# Interface mutations in an antibody Fv against a PIN domain-containing protein

Target, a PIN domain-containing protein from Bacteria candidate phyla (possibly a single domain of it): MRIIIDTSVLIRYFTRDDKVKAEKAKLLLETGKELVIPDAVFPEIEYVLIKTSKASRPEIVKAFKFLTSLHNVSLTKQAREAISIFEKSKLDMADCIIAAYSRKDSLASFDRELLAIKDINPFWQ

Starting Fv, heavy and light variable domains: VH: EVQLVQSGAEVKKPGESLKISCKGSGYTFTDYYIGWVRQMPGKGLEWMGIIDPDDSSARYSPSFQGQVTISADKSITTAYLQWSSLKASDTAMYYCARDHKLSTNLYWGQGTLVTVSS VL: DIVMTQTPLSSPVTLGQPASISCRSSQSLLLLMTNTFLSWLQQRPGQPPRLLIYDVSKRASGVPDRFSGSGAGTDFTLKISRVEAEDVGVYYCMQGLVMPATFGGGTKVEIK

Computed backbone of the complex, before any changes:
């Protein structure tokens, strides 16, 4: 049975701001069978960790890599690539996901930083 | 009591196939992953790969990808490590271990010594 | 992969005296506010490894209090306050932060 993990579960695990919920989240990560993290969760984790925990970018990268290393956790191919882009750039995670989805396609964007990503093909010339 | 019992020692020649086993008991077998660890003579520990025994999905460390096959039969609560063609360099002690991460409560099998010599 | 470096390679010790083993990781094992993913394993002669210490300093069930772990970030220490004959063996540090788990090279504790 697949279990979809939302942002609140991972925030409780990472911040431990509610010890009871943090222990529930930890147990789920330890023993869950097929855990799925939707793409949208990653930008939300980034936002919350910055706002509430003042997490640095290296700390957020470490948290993302921790999640990608879990054998019982599934991510999309695009989310995995986006995490790599996030580590190597200064873009926020939402933009990294957009970049990952546009690799073989055209990207319609007005965001100069996003269009400057290597191998991006702008739709508007 | 959680136990992992491995098959007995093996003496083989290069090119032969081999399948060694790890039988779990005292817990719900499909709730935990089983990993395999190699210890070459006089050397340290190397993580080889891990399997979810519920659906038999396995993942391998890069050094071991394509070198071995990890499998499981949940009906008899047993995980396996298998070679299609042994090399002398496969001579080592092989351990199975329950639980793959968070570095807590690992339970280890007793080990299976595999000797490959001409 | 996170590289784990142990020193010394061998620690001969007189019975009843302390022993100290160092472990260094190639990157910090601290994950935000959760914990630090450093464990110590003990492998007695002819036996499989067993978990000794997890989360840097927490003793596994059944481990005597003469074993203690300490450290932070990238530098960690296992101490045995009074070495007993049953403590002979090889000790490994292990990181569980990023799979695959990686181990230190081991430290052999022996009586001398």
């Amino acid at each position: 049975m697949r279990i979809i993990i939302d942002t609140s579960v991972l925030i409780r695990y990472f911040t431990r701001d509610d010890k009871v919920k943090a222990e529930k989240a930890k147990l789920l990560l330890e023993t869950g069978k097929e855990l799925v993290i939707p793409d949208a969760v990653f930008p939300e984790i980034e936002y919350v960790l910055i706002k509430t925990s003042k997490a640095s970018r290296p700390e957020i990268v470490k948290a993302f890599k921790f999640l990608t290393s879990l054998h019982n956790v599934s991510l999309t191919k695009q989310a995995r690539e986006a995490i790599s882009i996030f580590e190597k750039s200064k873009l926020d995670m939402a933009d990294c996901i957009i970049a990952a989805y546009s690799r073989k396609d055209s990207l319609a964007s007005f965001d100069r930083e996003l269009l400057a990503i290597k191998d991006i093909n702008p739709f508007w010339q | 009591e959680v136990q992992l019992v491995q098959s007995g020692a093996e003496v083989k020649k290069p090119g032969e196939s081999l399948k060694i086993s790890c039988k779990g008991s005292g817990y719900t077998f499909t709730d935990y992953y089983i990993g395999w660890v190699r210890q070459m003579p006089g050397k340290g520990l190397e993580w080889m790969g891990i399997i979810d025994p519920d659906d038999s999905s396995a993942r391998y460390s890069p050094s071991f990808q394509g070198q071995v096959t990890i499998s499981a039969d949940k009906s008899i609560t047993t995980a396996y490590l298998q070679w299609s063609s042994l090399k002398a360099s496969d001579t080592a002690m092989y351990y199975c271990a329950r639980d793959h991460k968070l570095s807590t409560n690992l339970y280890w099998g007793q080990g299976t010594l595999v000797t490959v010599s001409s | 992969d996170i590289v784990m470096t142990q020193t010394p390679l061998s620690s001969p010790v007189t019975l009843g005296q302390p022993a100290s083993i160092s472990c260094r990781s190639s990157q910090s094992l601290l994950l935000l506010m959760t914990n630090t993913f450093l464990s110590w394993l003990q492998q007695r002669p002819g036996q499989p490894p067993r978990l000794l210490i997890y989360d840097v300093s927490k003793r596994a069930s059944g481990v005597p209090d003469r074993f203690s772990g300490s450290g932070a970030g990238t530098d960690f220490t296992l101490k045995i306050s009074r070495v007993e004959a049953e403590d002979v063996g090889v000790y490994y540090c292990m990181q569980g932060l990023v799979m695959p788990a990686t181990f230190g090279g081991g430290t052999k504790v022996e009586i001398k």

The site is largely helical. Target Tyr13, Phe14, Leu49 and Phe66 offer hydrophobic surface, with Arg16, Lys26 and Glu30 supplying charge, and Ser69 leads into a loop running from Leu70 to Val73. In the starting design, CDR-L1 lies against target Phe14, CDR-H3 reaches Phe66, and both chains meet His71.

Binder residues are labelled heavy or light, all others belong to the target, and numbering is sequential along each chain. All structures and binding changes are computed predictions, not measurements.

## Variant 1

With heavy His100 to Tyr and heavy Leu102 to Tyr introduced, predicted affinity falls. In the parent, here the starting design, heavy His100 only grazes Glu30, while heavy Leu102 rests against Lys26, Glu30 and Phe66. The variant cannot be placed reliably on the target, so its contacts offer no explanation. The parent is kept.

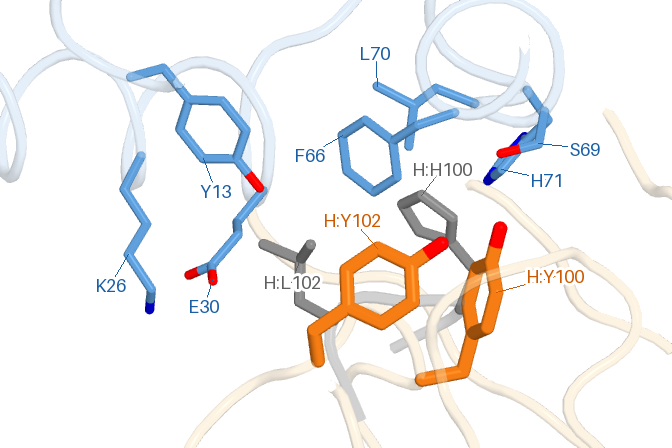
Heavy His100 to Tyr and Leu102 to Tyr near target Lys26, Glu30 and Phe66, with old side chains gray, new ones orange and target residues blue. Each close-up shows one of several predicted models, with close polar atoms joined by dashes; the text follows the consensus of the predictions, so the two can differ.

## Variant 2

For heavy Lys101 to Thr with light Met99 to Gln, the prediction is better binding. Heavy Thr101 exchanges the lysine's packing against Phe66 and Leu70 for a hydrogen bond to the Glu30 backbone. Light Met99 simply lies against His71, whereas the glutamine packs along Ser69 to His71 and hydrogen bonds with Ser69 and His71. Neutral polar groups plausibly suit this accessible backbone, though either mutation could account for the gain. Both are carried forward.

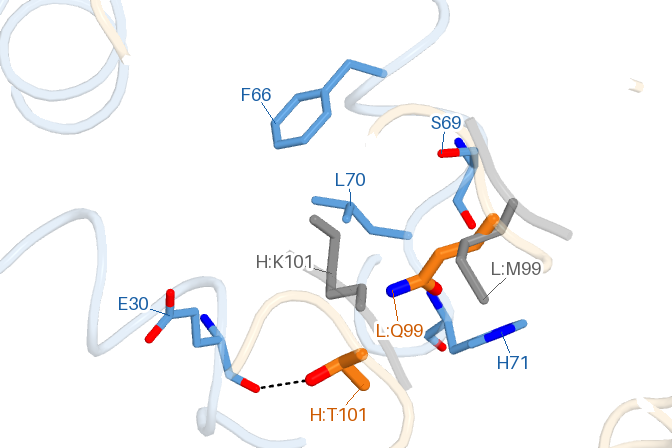
Heavy Lys101 to Thr and light Met99 to Gln, with target Glu30, Phe66, Ser69, Leu70 and His71.

## Variant 3

Combining light Met33 to Lys, light Asn35 to Asp and light Ala101 to Tyr is expected to raise affinity. Light residue 33 keeps its backbone hydrogen bond with Phe14 and its packing against Thr15. The other two positions previously make no stable contact. Now light Asp35 hydrogen bonds to Tyr13 and forms a salt bridge with Lys26, while light Tyr101 is long enough to bond to the Ser69 backbone. These additions probably underlie the gain, and the variant becomes the parent.

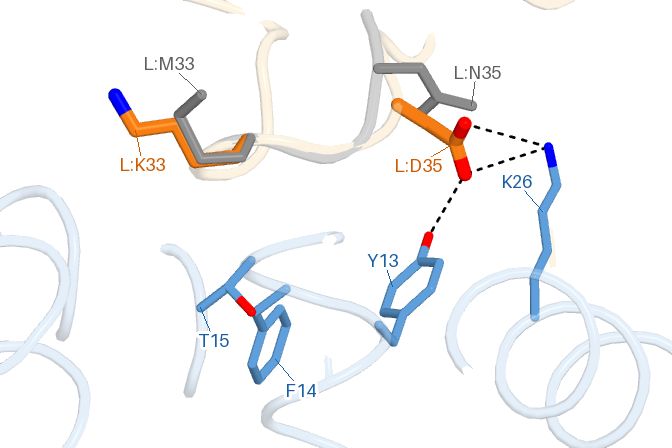
Light Met33 to Lys and Asn35 to Asp, with target Tyr13, Phe14, Thr15 and Lys26.

## Variant 4

Heavy Leu102 to Ile with light Asp35 to Pro makes the binder inferior to the parent in predicted binding. Heavy Ile102 stays on Glu30 but leaves Phe66 for Leu29 and Leu70. Light Pro35 still touches Lys26, but without a carboxylate it loses the salt bridge and the Tyr13 hydrogen bond. Either change could be costly, and neither is kept.

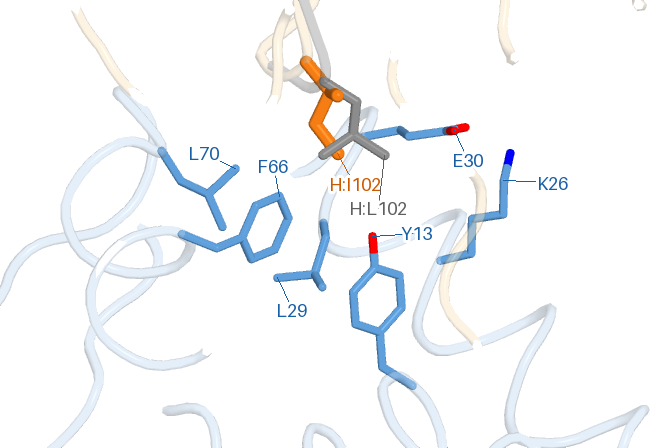
Heavy Leu102 to Ile, with target Leu29, Glu30, Phe66 and Leu70.

## Variant 5

As far as modelled binding goes, the set of heavy Asp54 to Asn, light Leu30 to Phe and light Tyr101 to Lys is strongly detrimental. Heavy Asn54 removes a negative charge near Glu34, and light residue 30 goes from grazing Lys62 to bonding with it through the backbone. Neither looks harmful. Light Lys101, however, loses the tyrosine's bond to Ser69 and finds no stable partner, making it the likeliest cause, although it is not tested alone. The parent stands.

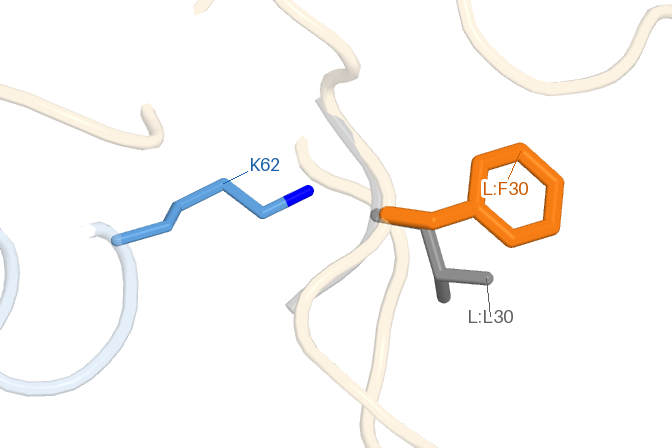
Light Leu30 to Phe, with target Lys62.

## Variant 6

Between the parent and the variant carrying heavy Tyr33 to Phe and light Leu32 to Val, the better predicted binder is the variant. Heavy Phe33 keeps the ring against His71 and Asn72 but gives up a hydrogen bond to the Asn72 backbone. Light Val32 retains Phe14 and Leu49 and no longer touches Glu59. Nearby, light Thr34 gains a hydrogen bond and light Asp35 a salt bridge to Arg16, suggesting that CDR-L1 seats more favorably. Both mutations are carried forward.

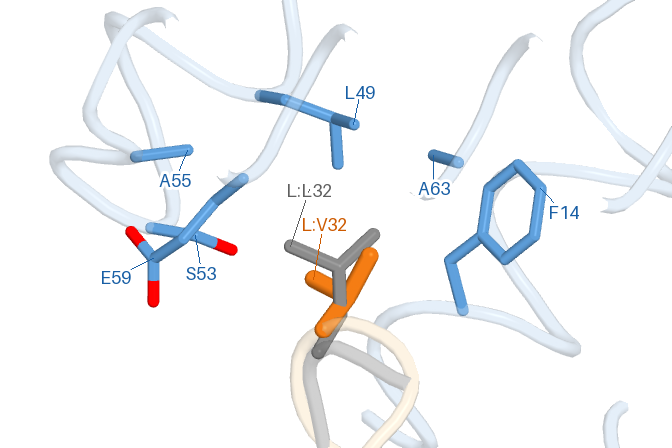
Light Leu32 to Val, with target Phe14, Leu49 and Glu59.

## Variant 7

With light Thr34 to Gly and light Val98 to Gln introduced, computed affinity falls sharply. Light Thr34 packs against Tyr13, Phe14 and Arg16 and hydrogen bonds with each, whereas glycine retains only the backbone bond with Phe14. Light Gln98 loses the valine's contact with Lys65, and light Tyr101 releases Ser69. Both light-chain loops appear to loosen, and the parent is kept.

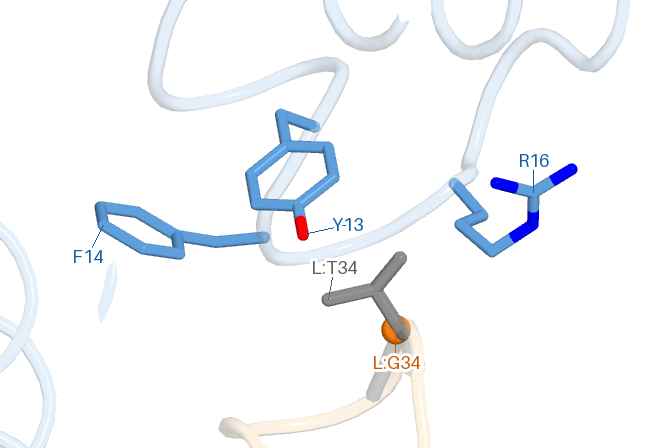
Light Thr34 to Gly, with target Tyr13, Phe14 and Arg16.

## Variant 8

For heavy Thr101 to Val, light Thr34 to Val and light Gln99 to Gly, the prediction is much worse binding. Valine resembles threonine in shape but has no hydroxyl. Heavy Val101 lies against Leu70 and Asn72 without the bond to Glu30, and light Val34 packs against Tyr13 and Phe14 but loses its hydrogen bonds. Light Gly99 keeps only its backbone bond to Ser69, while light Asp35 disengages from Tyr13 and Arg16. The combined loss of polar contacts probably explains the drop. The parent stands.

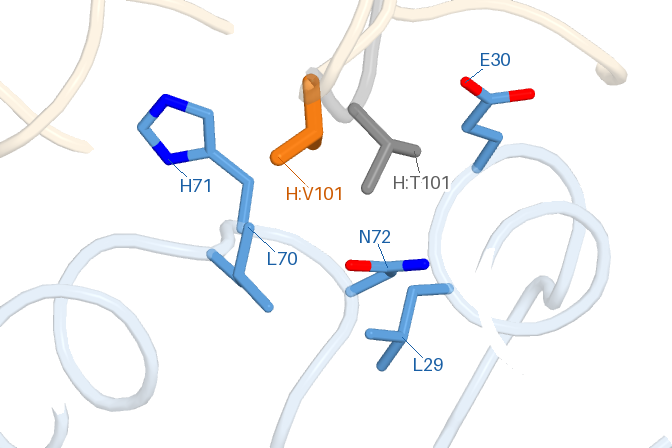
Heavy Thr101 to Val, with target Glu30, Leu70 and Asn72.

## Variant 9

Heavy Thr101 to Ser with light Lys33 to Asn is expected to leave affinity about the same. Heavy Ser101 loses the Glu30 hydrogen bond and only brushes its surroundings, which suggests that this bond is dispensable. Light Asn33 gives up Ser53 but preserves the Phe14 backbone bond and the Thr15 contact. With no clear gain, the parent is retained.

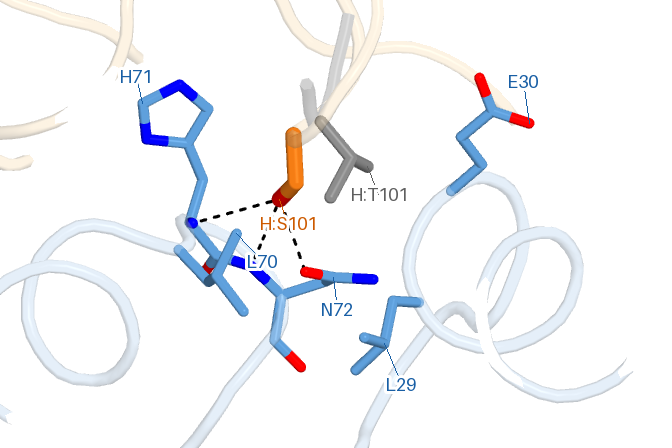
Heavy Thr101 to Ser, with target Leu29, Glu30, Leu70, His71 and Asn72.

## Variant 10

Together, heavy Thr30 to Asp, heavy Thr101 to Tyr and light Gln27 to Trp make the binder far inferior to the parent in modelled binding. In the parent, heavy Thr30 grazes target Lys33, heavy Thr101 fits against Glu30 and Asn72, and light Gln27 touches Lys62. No reliable binding mode emerges for the variant. Crowding by the new rings is possible, but the contacts cannot establish it. None of the mutations is kept.

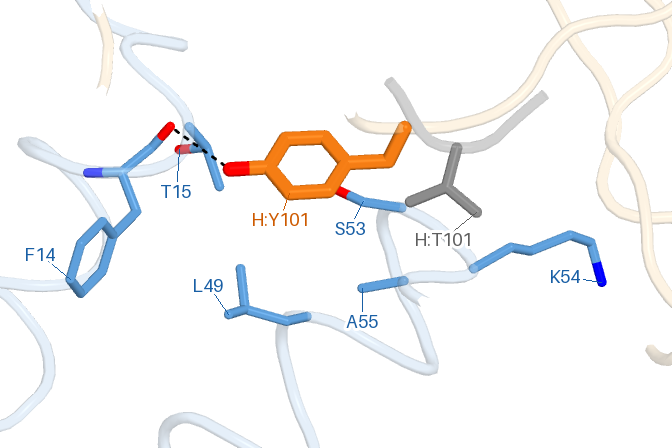
Heavy Thr101 to Tyr, with the parent laid onto the new pose and target Phe14, Thr15, Leu49 and Ser53 drawn.

## Variant 11

For predicted binding, light Val32 to Leu with light Lys33 to Ile is strongly detrimental. Light Leu32 contacts Phe14 and Leu49, as valine does. Light Ile33 still touches Thr15 but loses the backbone bond with Phe14, and light Thr34 loses its bond to Arg16. Methionine, lysine and asparagine at light 33 all support the Phe14 bond, so the β-branched isoleucine may distort the loop, though the restored leucine may also contribute. The parent stands.

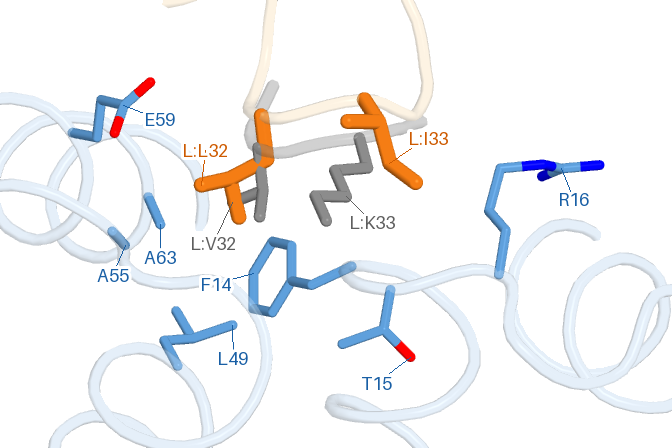
Light Val32 to Leu and Lys33 to Ile, with target Phe14, Thr15, Arg16 and Leu49.

## Variant 12

Between the parent and the variant carrying heavy Asp31 to Tyr, heavy Leu102 to Asn and light Thr34 to Glu, the better predicted binder is the parent, by a wide margin. Heavy Asp31 only skims target Lys33 in the parent, but heavy Leu102 lies against Lys26, Glu30 and Phe66, and light Thr34 engages Tyr13, Phe14 and Arg16. Disrupting these contacts could be responsible, but the variant's placement is too uncertain to tell. It is set aside.

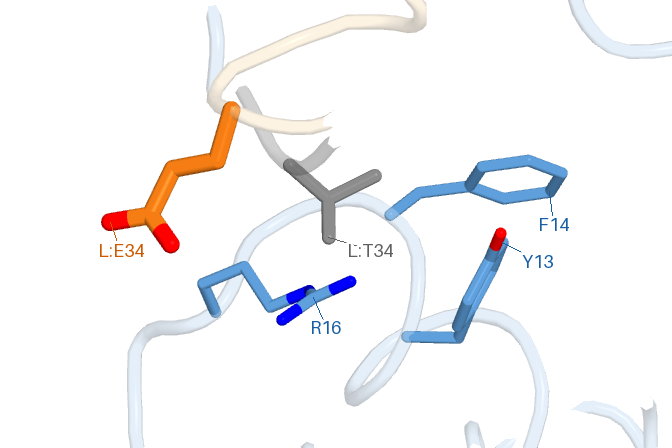
Light Thr34 to Glu, with target Tyr13, Phe14 and Arg16.

## Variant 13

With heavy His100 to Arg, light Val98 to Leu and light Gln99 to Ser introduced, predicted affinity rises. Heavy Arg100 extends the packing from Glu30 to Thr31, and light Leu98 reaches Phe66 as well as Lys65. Light Ser99 keeps the packing and its own backbone bond to Ser69, though not the glutamine's side-chain bond. Heavy Trp47 now meets His71, and heavy Thr101 trades its Glu30 hydrogen bond for contact with Leu29 and Leu70. Broader packing is a plausible source of the gain. All three mutations are carried forward.

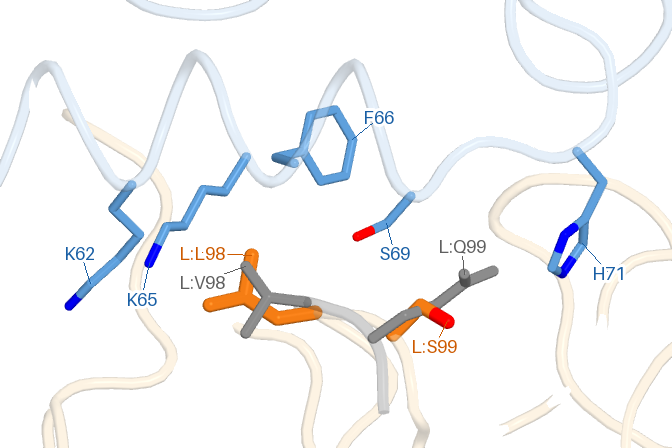
Light Val98 to Leu and Gln99 to Ser, with target Lys65, Phe66, Ser69 and His71.

## Variant 14

For heavy Ile50 to Leu with light Asp35 to Glu, the prediction is no appreciable difference in binding. Either residue at heavy 50 rests against His71. Light Glu35 loses the Arg16 salt bridge but preserves the Tyr13 hydrogen bond and the Lys26 salt bridge, so either acid seems to serve. Other contacts are both gained and lost, and the parent is retained.

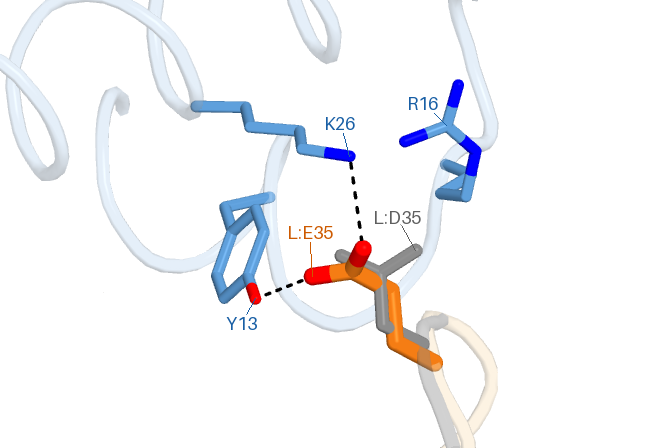
Light Asp35 to Glu, with target Tyr13, Arg16 and Lys26.

## Variant 15

Heavy Thr101 to Lys with light Asp35 to Tyr is expected to lower affinity greatly. Heavy Thr101 nestles among Leu29, Glu30, Leu70 and Asn72 and hydrogen bonds to Asn72, whereas lysine scarcely reaches Leu70. Light Tyr35 contacts Tyr13 and hydrogen bonds to Arg16 but cannot replace the salt bridges, and light Lys33 loses its Phe14 backbone bond. Poor fit and lost charge pairing may both contribute. The parent stands.

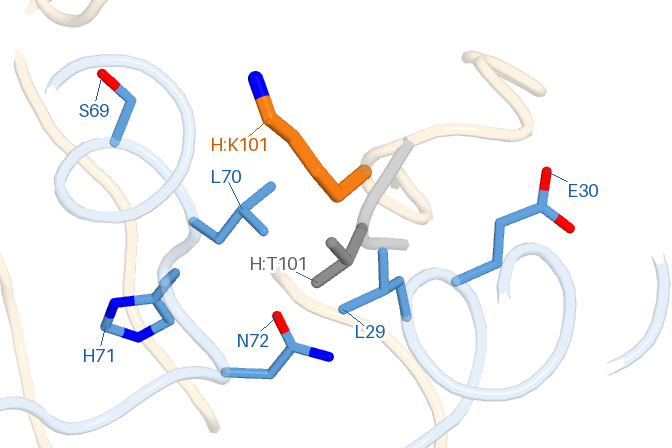
Heavy Thr101 to Lys, with target Leu29, Glu30, Leu70 and Asn72.

## Variant 16

Together, heavy Phe33 to Tyr, heavy Leu102 to Val and light Thr34 to Ser make the binder inferior to the parent in computed binding. The ring at heavy 33 stays against His71 and Asn72. The shorter heavy Val102 leaves Leu29, Glu30 and Phe66 and touches His71 instead. Light Ser34 bonds to the Tyr13 and Phe14 backbones but loses the Tyr13 packing and the Arg16 hydrogen bond. The smaller side chains probably fill their sites less well, and the parent is kept.

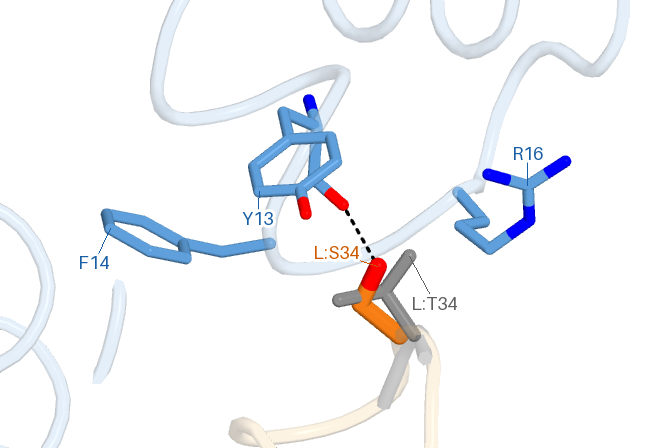
Light Thr34 to Ser, with target Tyr13, Phe14 and Arg16.

## The resulting design and what the target favors

Variant 13 ranks highest and is predicted to bind far better than the start, with a confidently modelled interface. Relative to the start, its heavy chain carries Tyr33 to Phe, His100 to Arg and Lys101 to Thr. Its light chain carries Leu32 to Val, Met33 to Lys, Asn35 to Asp, Val98 to Leu, Met99 to Ser and Ala101 to Tyr.

Its sequence: VH: EVQLVQSGAEVKKPGESLKISCKGSGYTFTDYFIGWVRQMPGKGLEWMGIIDPDDSSARYSPSFQGQVTISADKSITTAYLQWSSLKASDTAMYYCARDRTLSTNLYWGQGTLVTVSS VL: DIVMTQTPLSSPVTLGQPASISCRSSQSLLLVKTDTFLSWLQQRPGQPPRLLIYDVSKRASGVPDRFSGSGAGTDFTLKISRVEAEDVGVYYCMQGLLSPYTFGGGTKVEIK

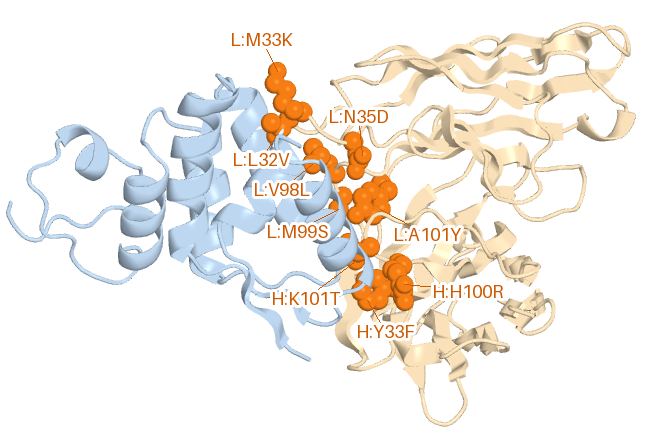
The whole complex, with the target pale blue, the binder pale orange and side chains that differ from the start as orange spheres.

Because every variant combines mutations, preferences at single positions are inferences. In CDR-L1, the predictions favor hydrophobic light Leu31 and Val32 against target Phe14, followed by a residue at light 33, such as lysine or asparagine, that preserves the backbone bond to it. Light 34 appears best as threonine, which offers both a hydroxyl and packing surface. An acid at light 35 complements target Tyr13, Arg16 and Lys26.

Around target Phe66, the predictions favor leucine at heavy 102 and light 98, together with a small hydroxyl-bearing residue at heavy 101 and arginine at heavy 100 against target Glu30 and Thr31. Target His71 is well served by heavy Phe33, heavy Trp47 and an aliphatic residue at heavy 50. Target Ser69 pairs with light Tyr101 and with serine or glutamine at light 99.

The predictions disfavor combinations that replace light Thr34 or heavy Leu102, remove the acid at light 35, put isoleucine at light 33 or lysine at light 101, or place a long or bulky side chain at heavy 101.